Substitutions in a nanobody against an Hpt domain-containing protein from Catenulispora

Target, Hpt domain-containing protein: MAREEPSEIGDEPVSRAHLSRMRAEVGDATLHRYAQAYLDLLPERLDRIGRAISAADAAEAERVIVDLQVSSRMLGTRRLAAALTELESSVHAGLLPSTVQFARVRTEARLVAEVVREAMDDGPRSHGPGP
Starting nanobody: QVQLVETGGGSVQAGDSLTLSCAASERTDSAYVLGWYRQVPGKEREPVAALILILGVTNYADSVEGRFTISRDNAKNTMYLRMSSLKPEDTAVYYCAALYFTSSGDFYFYWGQGTQVTVSS

This is the structural model for those sequences.
């Protein structure tokens, strides 16, 4: 398969080109279901990472970080992936991640959630499911 | 590398049930999605049902929701589509598929050869 060049992390939290390719391959309904499940689990996954880091539970932190990395791949989230890789590397090396590293992960995850939610609502002012 | 083989297709009457099987040549534990697709001649292949393994959820096309059930037997490397209350509109070639990602983030499918389901009025 073609090799992805990491010469530059994309400017966008979620690659629109990646989402378009995925939608074409798995169908709109499947991608929508995936995105909904991803968004529903995201706050708990972030909380678990934070709790594991606070408890110095490296094994749990690494497990959840990897889960999030892997599940984020389907949505084309290169910036979040990079932030998670940095966090995972610190945990794997036995170092406590700085508050900045985890804050970056939370910031990127929030931006991913915003873009994903908007992209799956089929337009900026469609009715959507509401609060 | 993964080979998928569908079985269980056939001809039935409207209202009948069928169960399709998809045997995989090796474990599919690292697949992101295992799914069933169908195609009517002259039309695009469309998704029917999916096991979204990485997130532990299922999904169904609106047209089959409540009538079809996707399931998996890990020990046998086999996925199933249990189809009930079949309608003539369900007539199609049914394909099973497995979606994977490379480490670089590209994705690809393995597809089965398809099995015909024909539903008569």
């Amino acid at each position: 398969m073609a090799r992805e060049e990491p010469s530059e992390i994309g400017d966008e939290p979620v690659s629109r080109a990646h989402l378009s390719r995925m939608r074409a391959e798995v169908g709109d309904a499947t991608l929508h279901r995936y995105a909904q499940a991803y968004l529903d689990l995201l706050p708990e996954r972030l909380d678990r990472i934070g709790r594991a880091i606070s408890a110095a539970d490296a094994a749990e932190a690494e497990r959840v970080i990897v889960d999030l990395q892997v599940s984020s791949r389907m949505l084309g989230t290169r910036r979040l992936a990079a932030a998670l890789t940095e966090l995972e590397s610190s945990v794997h090396a036995g170092l406590l991640p700085s508050t900045v590293q985890f804050a970056r992960v939370r910031t990127e995850a929030r931006l991913v959630a915003e873009v994903v939610r908007e992209a799956m609502d089929d337009g900026p002012r469609s009715h959507g499911p509401g609060p | 590398q993964v080979q998928l083989v569908e079985t269980g297709g056939g001809s039935v009457q409207a209202g009948d049930s069928l169960t399709l099987s998809c045997a995989a040549s090796e474990r599919t534990d690292s697949a992101y999605v295992l799914g069933w697709y169908r195609q009517v001649p002259g039309k695009e292949r469309e998704p029917v049902a999916a096991l979204i393994l990485i997130l532990g959820v299922t999904n169904y096309a609106d047209s089959v929701e409540g009538r079809f059930t996707i399931s998996r037997d890990n020990a046998k490397n086999t996925m199933y589509l249990r189809m009930s209350s079949l309608k003539p509109e369900d007539t199609a070639v049914y394909y099973c598929a497995a979606l994977y990602f490379t480490s670089s983030g590209d994705f690809y499918f393995y597809w089965g050869q398809g099995t015909q389901v024909t539903v008569s009025s």

The target belongs to a family best known for passing phosphoryl groups along bacterial signalling relays. Everything said here about structure and binding is a computed prediction; no assay stands behind it. Binder residues are numbered sequentially along the chain shown, not by an antibody scheme.

The starting nanobody was modelled against a helical face of the target that mixes greasy and charged residues. In CDR1, binder Tyr32 hydrogen-bonded through its side chain to target Arg73 and to the backbone of target Val70, and also packed against Val70, Arg73 and Met74; Val33 sat on Met74. In CDR2, Ile52, Ile54, Leu55, Val57 and Asn59 covered a patch formed by target Thr30, Arg33, Tyr34, Ala37, Tyr38, Val70 and Ser71. In CDR3, Phe101 lay against target Met22, Arg73 and Met74, while Phe107 and Phe109 covered Arg21, Met22 and Glu25. Framework residue Pro47 added a contact with target Val26. This design was the first reference, and each round below was compared with the reference of the moment.

The first round tested V57T, in CDR2. It was predicted to be strongly deleterious, and the reference stayed as it was. Val57 had packed against target Arg33, probably against the greasy part of that long side chain. With Thr57 the model no longer placed the nanobody with confidence, so no new contact can be read. Threonine is close to valine in size but more polar, which may suit this packed position less well.

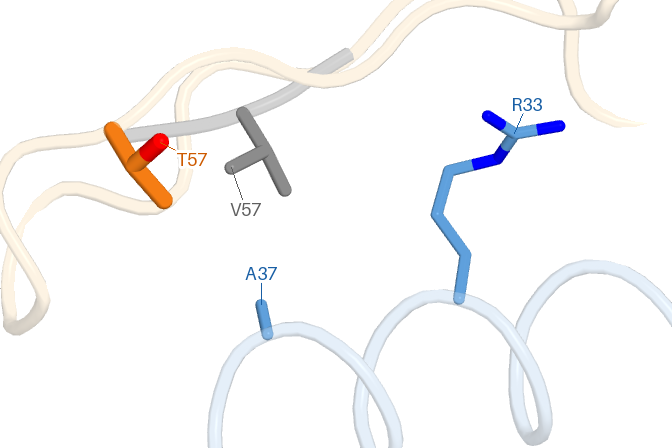
V57T in CDR2, with the old side chain in gray, the new one in orange and target residues Arg33 and Ala37 in blue. The close-ups each come from a single predicted structure, whose polar contacts are dashed; the text follows the consensus of the predictions, so the two can differ.

The next substitution was L55K, also in CDR2. It was predicted to destabilize the complex severely and was not kept. Leu55 had been buried against target Tyr34, Ala37 and Tyr38, and the lysine variant gave no reliable placement. A likely reason is that a charged side chain is costly to bury among mostly nonpolar surfaces.

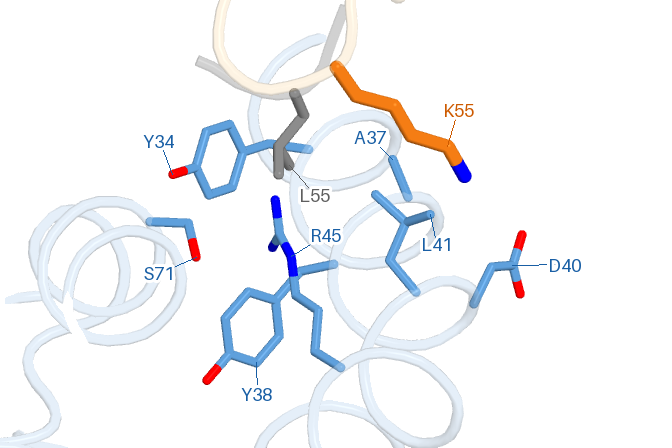
L55K, with the variant laid onto the earlier design's pose, near target residues Tyr34, Ala37, Tyr38 and Leu41.

Y32W followed, in CDR1. The modelled interface deteriorated sharply, and Tyr32 was retained. That tyrosine had both packed on the target and hydrogen-bonded to Arg73 and the Val70 backbone. Tryptophan keeps an aromatic surface but is bulkier and lacks the tyrosine hydroxyl, so the loss of those hydrogen bonds may explain why the model could not settle on a pose.

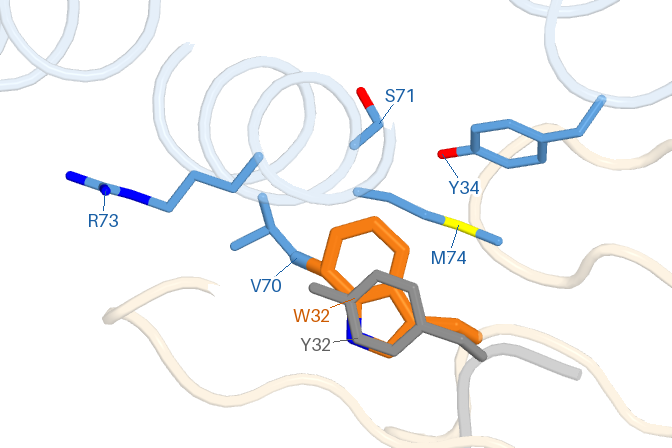
Y32W in CDR1, near target residues Tyr34, Val70, Arg73 and Met74.

The following round tried Y108I, in CDR3. It was predicted to be neutral, so the reference did not change. Neither Tyr108 nor Ile108 made a lasting contact with the target, which fits the flat outcome. The one shift was nearby, where binder Phe109 gained packing on target Val26.

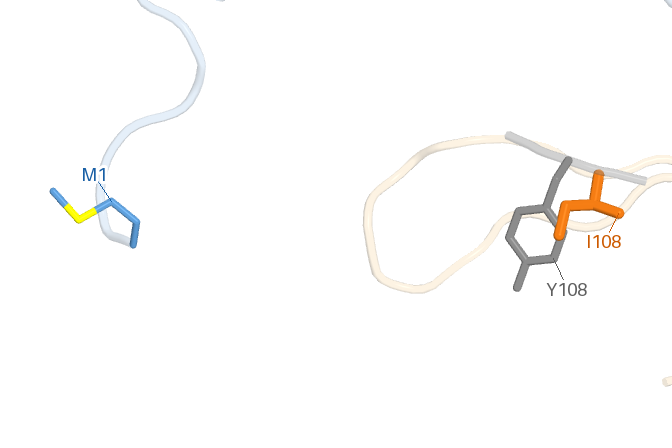
Y108I in CDR3, with target residue Met1 the only one drawn.

F101V came next, in the same loop. It was predicted to be beneficial and became the new reference. Phe101 had touched target Met22, Arg73 and Met74, whereas Val101 kept only Arg73. Around it, binder Leu99 gained packing on Met74 and Phe109 on Val26, while Tyr32 lost its packing on Arg73. The smaller side chain may have given its neighbours room to settle, though the contacts alone do not prove it.

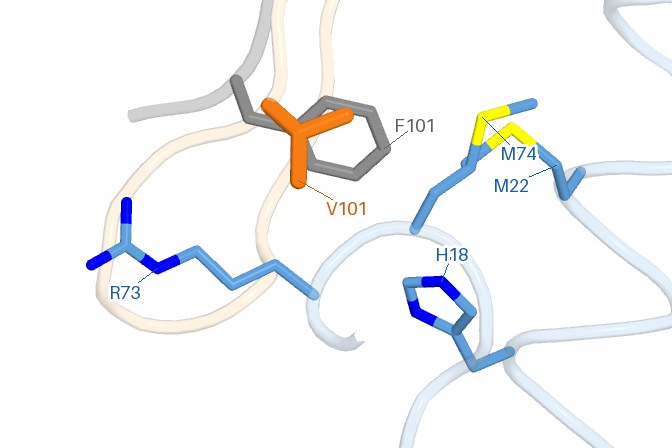
F101V in CDR3, near target residues His18, Met22, Arg73 and Met74.

With Val101 in place, T102S was tested. This was predicted to make no real difference, and Thr102 stayed. Both side chains only grazed target Arg73, and serine is simply a slightly smaller hydroxyl residue. Elsewhere, Phe107 picked up a contact with target Met74 while Phe109 let go of Val26.

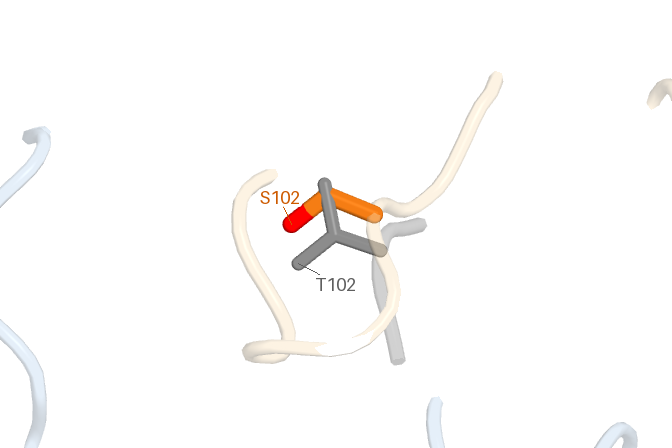
T102S in CDR3, where no target residue lies close enough to be drawn.

The substitution in the next round was F107D. It was predicted to be deleterious, and Phe107 was kept. In the reference of that moment, Phe107 packed on target His18, Arg21, Met22 and Glu25. Asp107 formed a salt bridge with Arg21 and still touched Met22, but it also put a negative charge close to Glu25. The new salt bridge probably did not repay the loss of a broad aromatic surface.

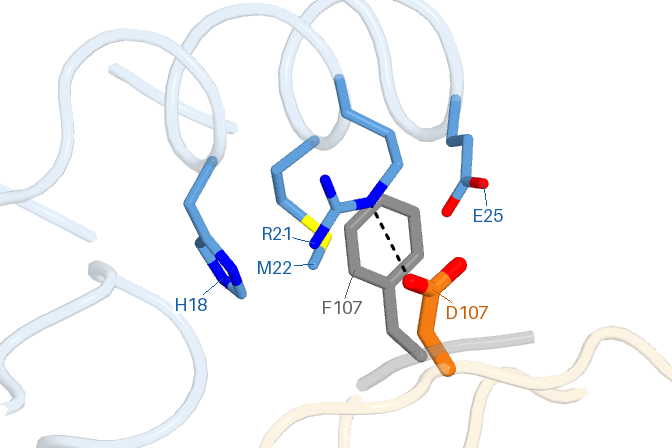
F107D in CDR3, near target residues His18, Arg21, Met22 and Glu25.

D106E changed the neighbouring residue. The modelled interface was essentially unchanged in quality, so the reference stood. Neither acid had a stable contact with the target, and the two carry the same charge, which makes a flat result unsurprising. Phe107 gained packing on target Met74, with no clear benefit.

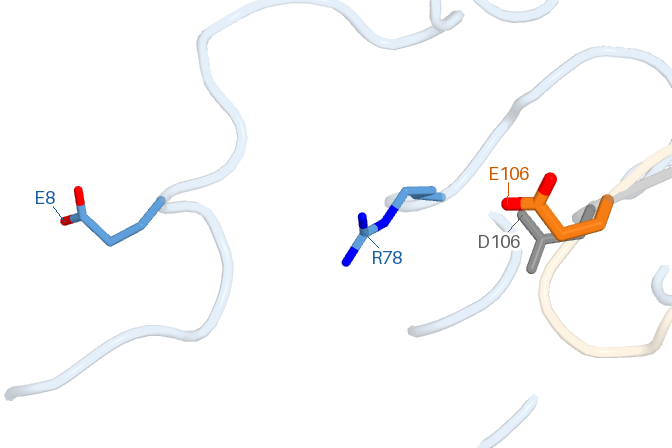
D106E in CDR3, near target residues Glu8 and Arg78.

Attention returned to CDR2 with I52V. It was predicted to be strongly deleterious and was not carried forward. Ile52 had packed on target Arg33 and Tyr34, and with Val52 the model lost its confident placement. Valine is just one carbon smaller, so it may fill this spot less completely, but so small a change does not fully account for so large a fall.

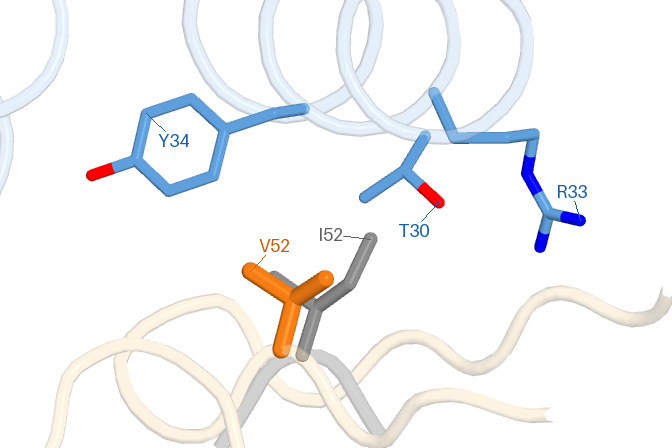
I52V in CDR2, near target residues Thr30, Arg33 and Tyr34.

The next round combined two substitutions, L55I + F107H. Together they were predicted to destabilize the complex markedly, and the reference kept Leu55 and Phe107. Leu55 had covered target Tyr34, Ala37, Tyr38 and Leu41, but Ile55 held only Tyr34. Phe107 had packed firmly on His18, Arg21, Met22 and Glu25, while His107 made only marginal contact with His18, Arg21 and Glu25. Hydrophobic cover was lost at both places, and the round cannot say which loss mattered more.

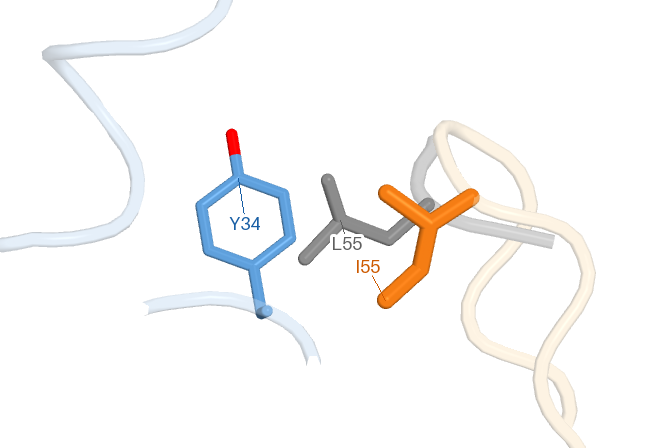
The L55I part of L55I + F107H, with the old binder laid onto the new pose, near target residue Tyr34.

S103R was then tried in CDR3. It was predicted to be strongly deleterious, and Ser103 remained. The serine had made only slight contact with target Arg73, and the arginine variant had no dependable pose. Placing a second positive charge, on a much larger side chain, near Arg73 is a plausible cause.

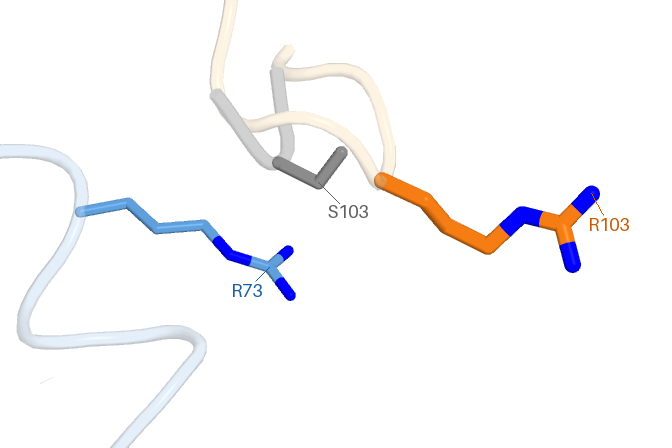
S103R, with the variant laid onto the earlier design's pose, near target residue Arg73.

V101M revisited a position already changed once. The modelled interface deteriorated, and Val101 was kept. Met101 held the contact with target Arg73 and added one with Met74, and Phe107 also gained packing on Met74. The contacts therefore do not explain the decline. Since valine was also favored over phenylalanine here, a compact side chain may simply suit the spot better.

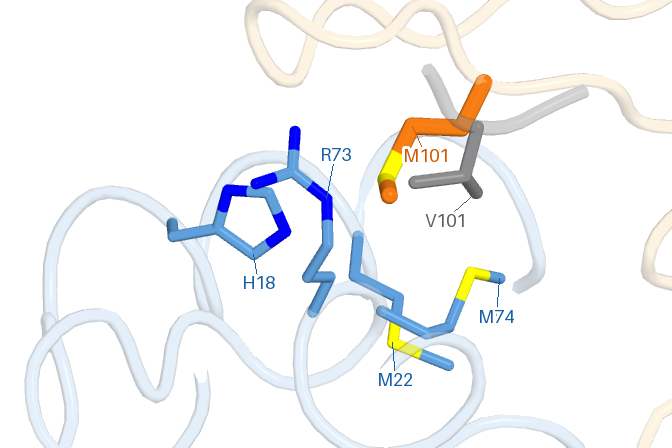
V101M in CDR3, near target residues His18, Met22, Arg73 and Met74.

Another round at position 55 introduced L55F. It was predicted to stabilize the complex and became the new reference. Phe55 kept all of the leucine's partners, Tyr34, Ala37, Tyr38 and Leu41, and added Ser71. Nearby, the Tyr37 side chain gained a hydrogen bond to the backbone of target Glu25, Ala50 gained packing on Thr30 and Asn59 on Ala29. In exchange, Val57 lost its contact with Ala37, and the backbone of Thr58 lost a hydrogen bond to Arg33. The larger aromatic side chain probably covers this mostly greasy patch more fully.

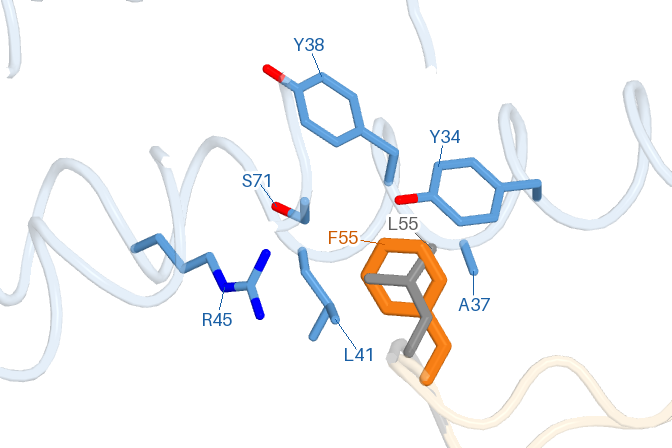
L55F in CDR2, near target residues Tyr34, Ala37, Tyr38, Leu41 and Ser71.

F107Y was tested on that design. It was predicted to be neutral, so Phe107 stayed. Tyr107 still packed on target Met22 and Glu25 but gave up His18 and Arg21, and Phe109 lost Val26. Tyrosine keeps the aromatic ring, which may be why the thinner contacts cost little.

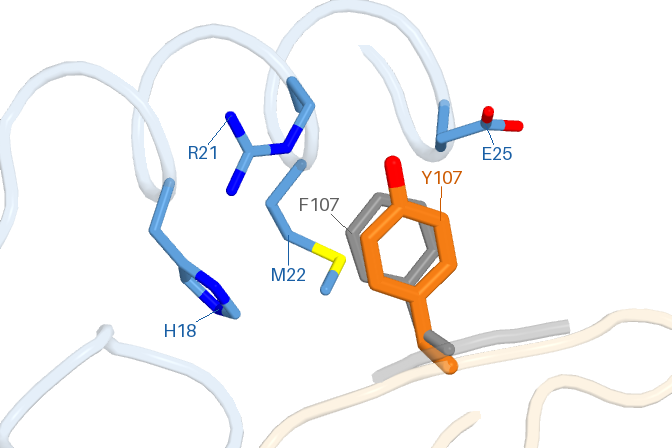
F107Y in CDR3, near target residues His18, Arg21, Met22 and Glu25.

The next round paired I54V + F109M, one substitution in CDR2 and one in CDR3. Together they were predicted to be beneficial, and both were carried forward. Val54 kept target Tyr34 and Ser71 but dropped Val70, while Met109 kept Glu25 but dropped Val26. Contacts were lost at both positions, so they do not explain the gain, and neither substitution can be credited separately.

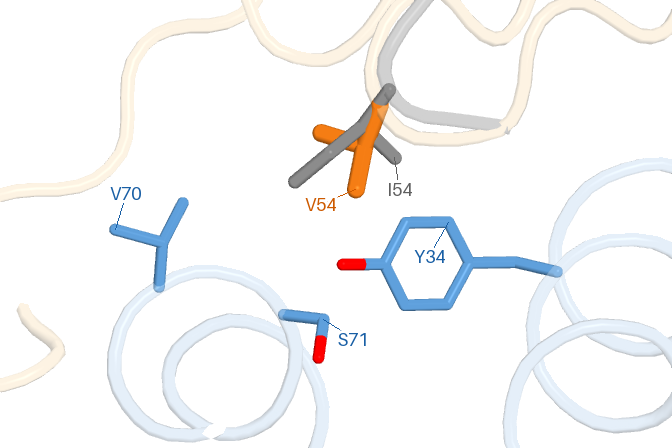
The I54V part of I54V + F109M, near target residues Tyr34, Val70 and Ser71.

That design was the best overall. It differs from the start by F101V, L55F, I54V and F109M, and it was predicted to be far better than the starting nanobody, with a confidently modelled interface.

Final nanobody: QVQLVETGGGSVQAGDSLTLSCAASERTDSAYVLGWYRQVPGKEREPVAALILVFGVTNYADSVEGRFTISRDNAKNTMYLRMSSLKPEDTAVYYCAALYVTSSGDFYMYWGQGTQVTVSS

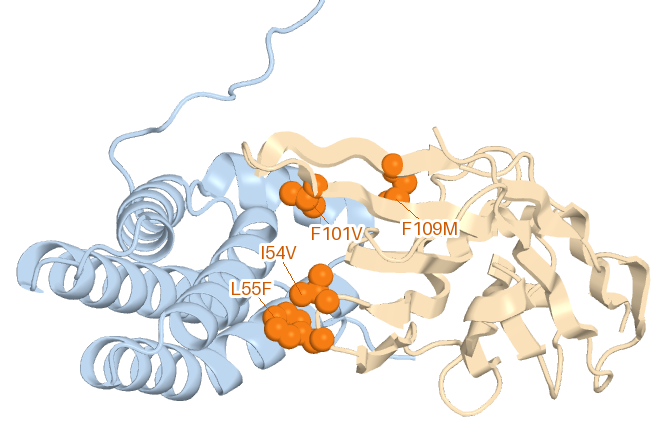
The whole final complex, with the target in pale blue, the binder in pale orange and the side chains that differ from the start as orange spheres.

Taken together, the predictions favor a binder that lays a hydrophobic CDR2 across target Tyr34, Ala37, Tyr38 and Leu41. Position 55 is central: it wants a large nonpolar side chain, with phenylalanine preferred to leucine and lysine to be avoided. Isoleucine there was seen only alongside F107H, so its own effect is unknown. Ile52 and Val57, which meet Arg33, are best left alone, since even their close relatives valine and threonine were predicted to be costly. In CDR1, Tyr32 should stay, as it offers both an aromatic surface and a hydrogen bond to the Val70 backbone, and tryptophan did not replace it.

In CDR3, position 107 wants an aromatic ring against Met22 and Glu25. Phenylalanine and tyrosine scored alike, aspartate was worse despite its salt bridge to Arg21, and histidine remains unresolved because it came with L55I. Position 101, beside Arg73 and Met74, favors compact valine over phenylalanine or methionine. Arginine should be kept away from position 103, near Arg73. Positions 102, 106 and 108 tolerated the mild or non-contacting changes tried, so they offer freedom but little expected gain. Valine at 54 and methionine at 109 are favored only as a pair, and testing each alone would show which one matters. Contact lists are a useful guide here but not a sufficient one, because some predicted gains came with fewer direct contacts.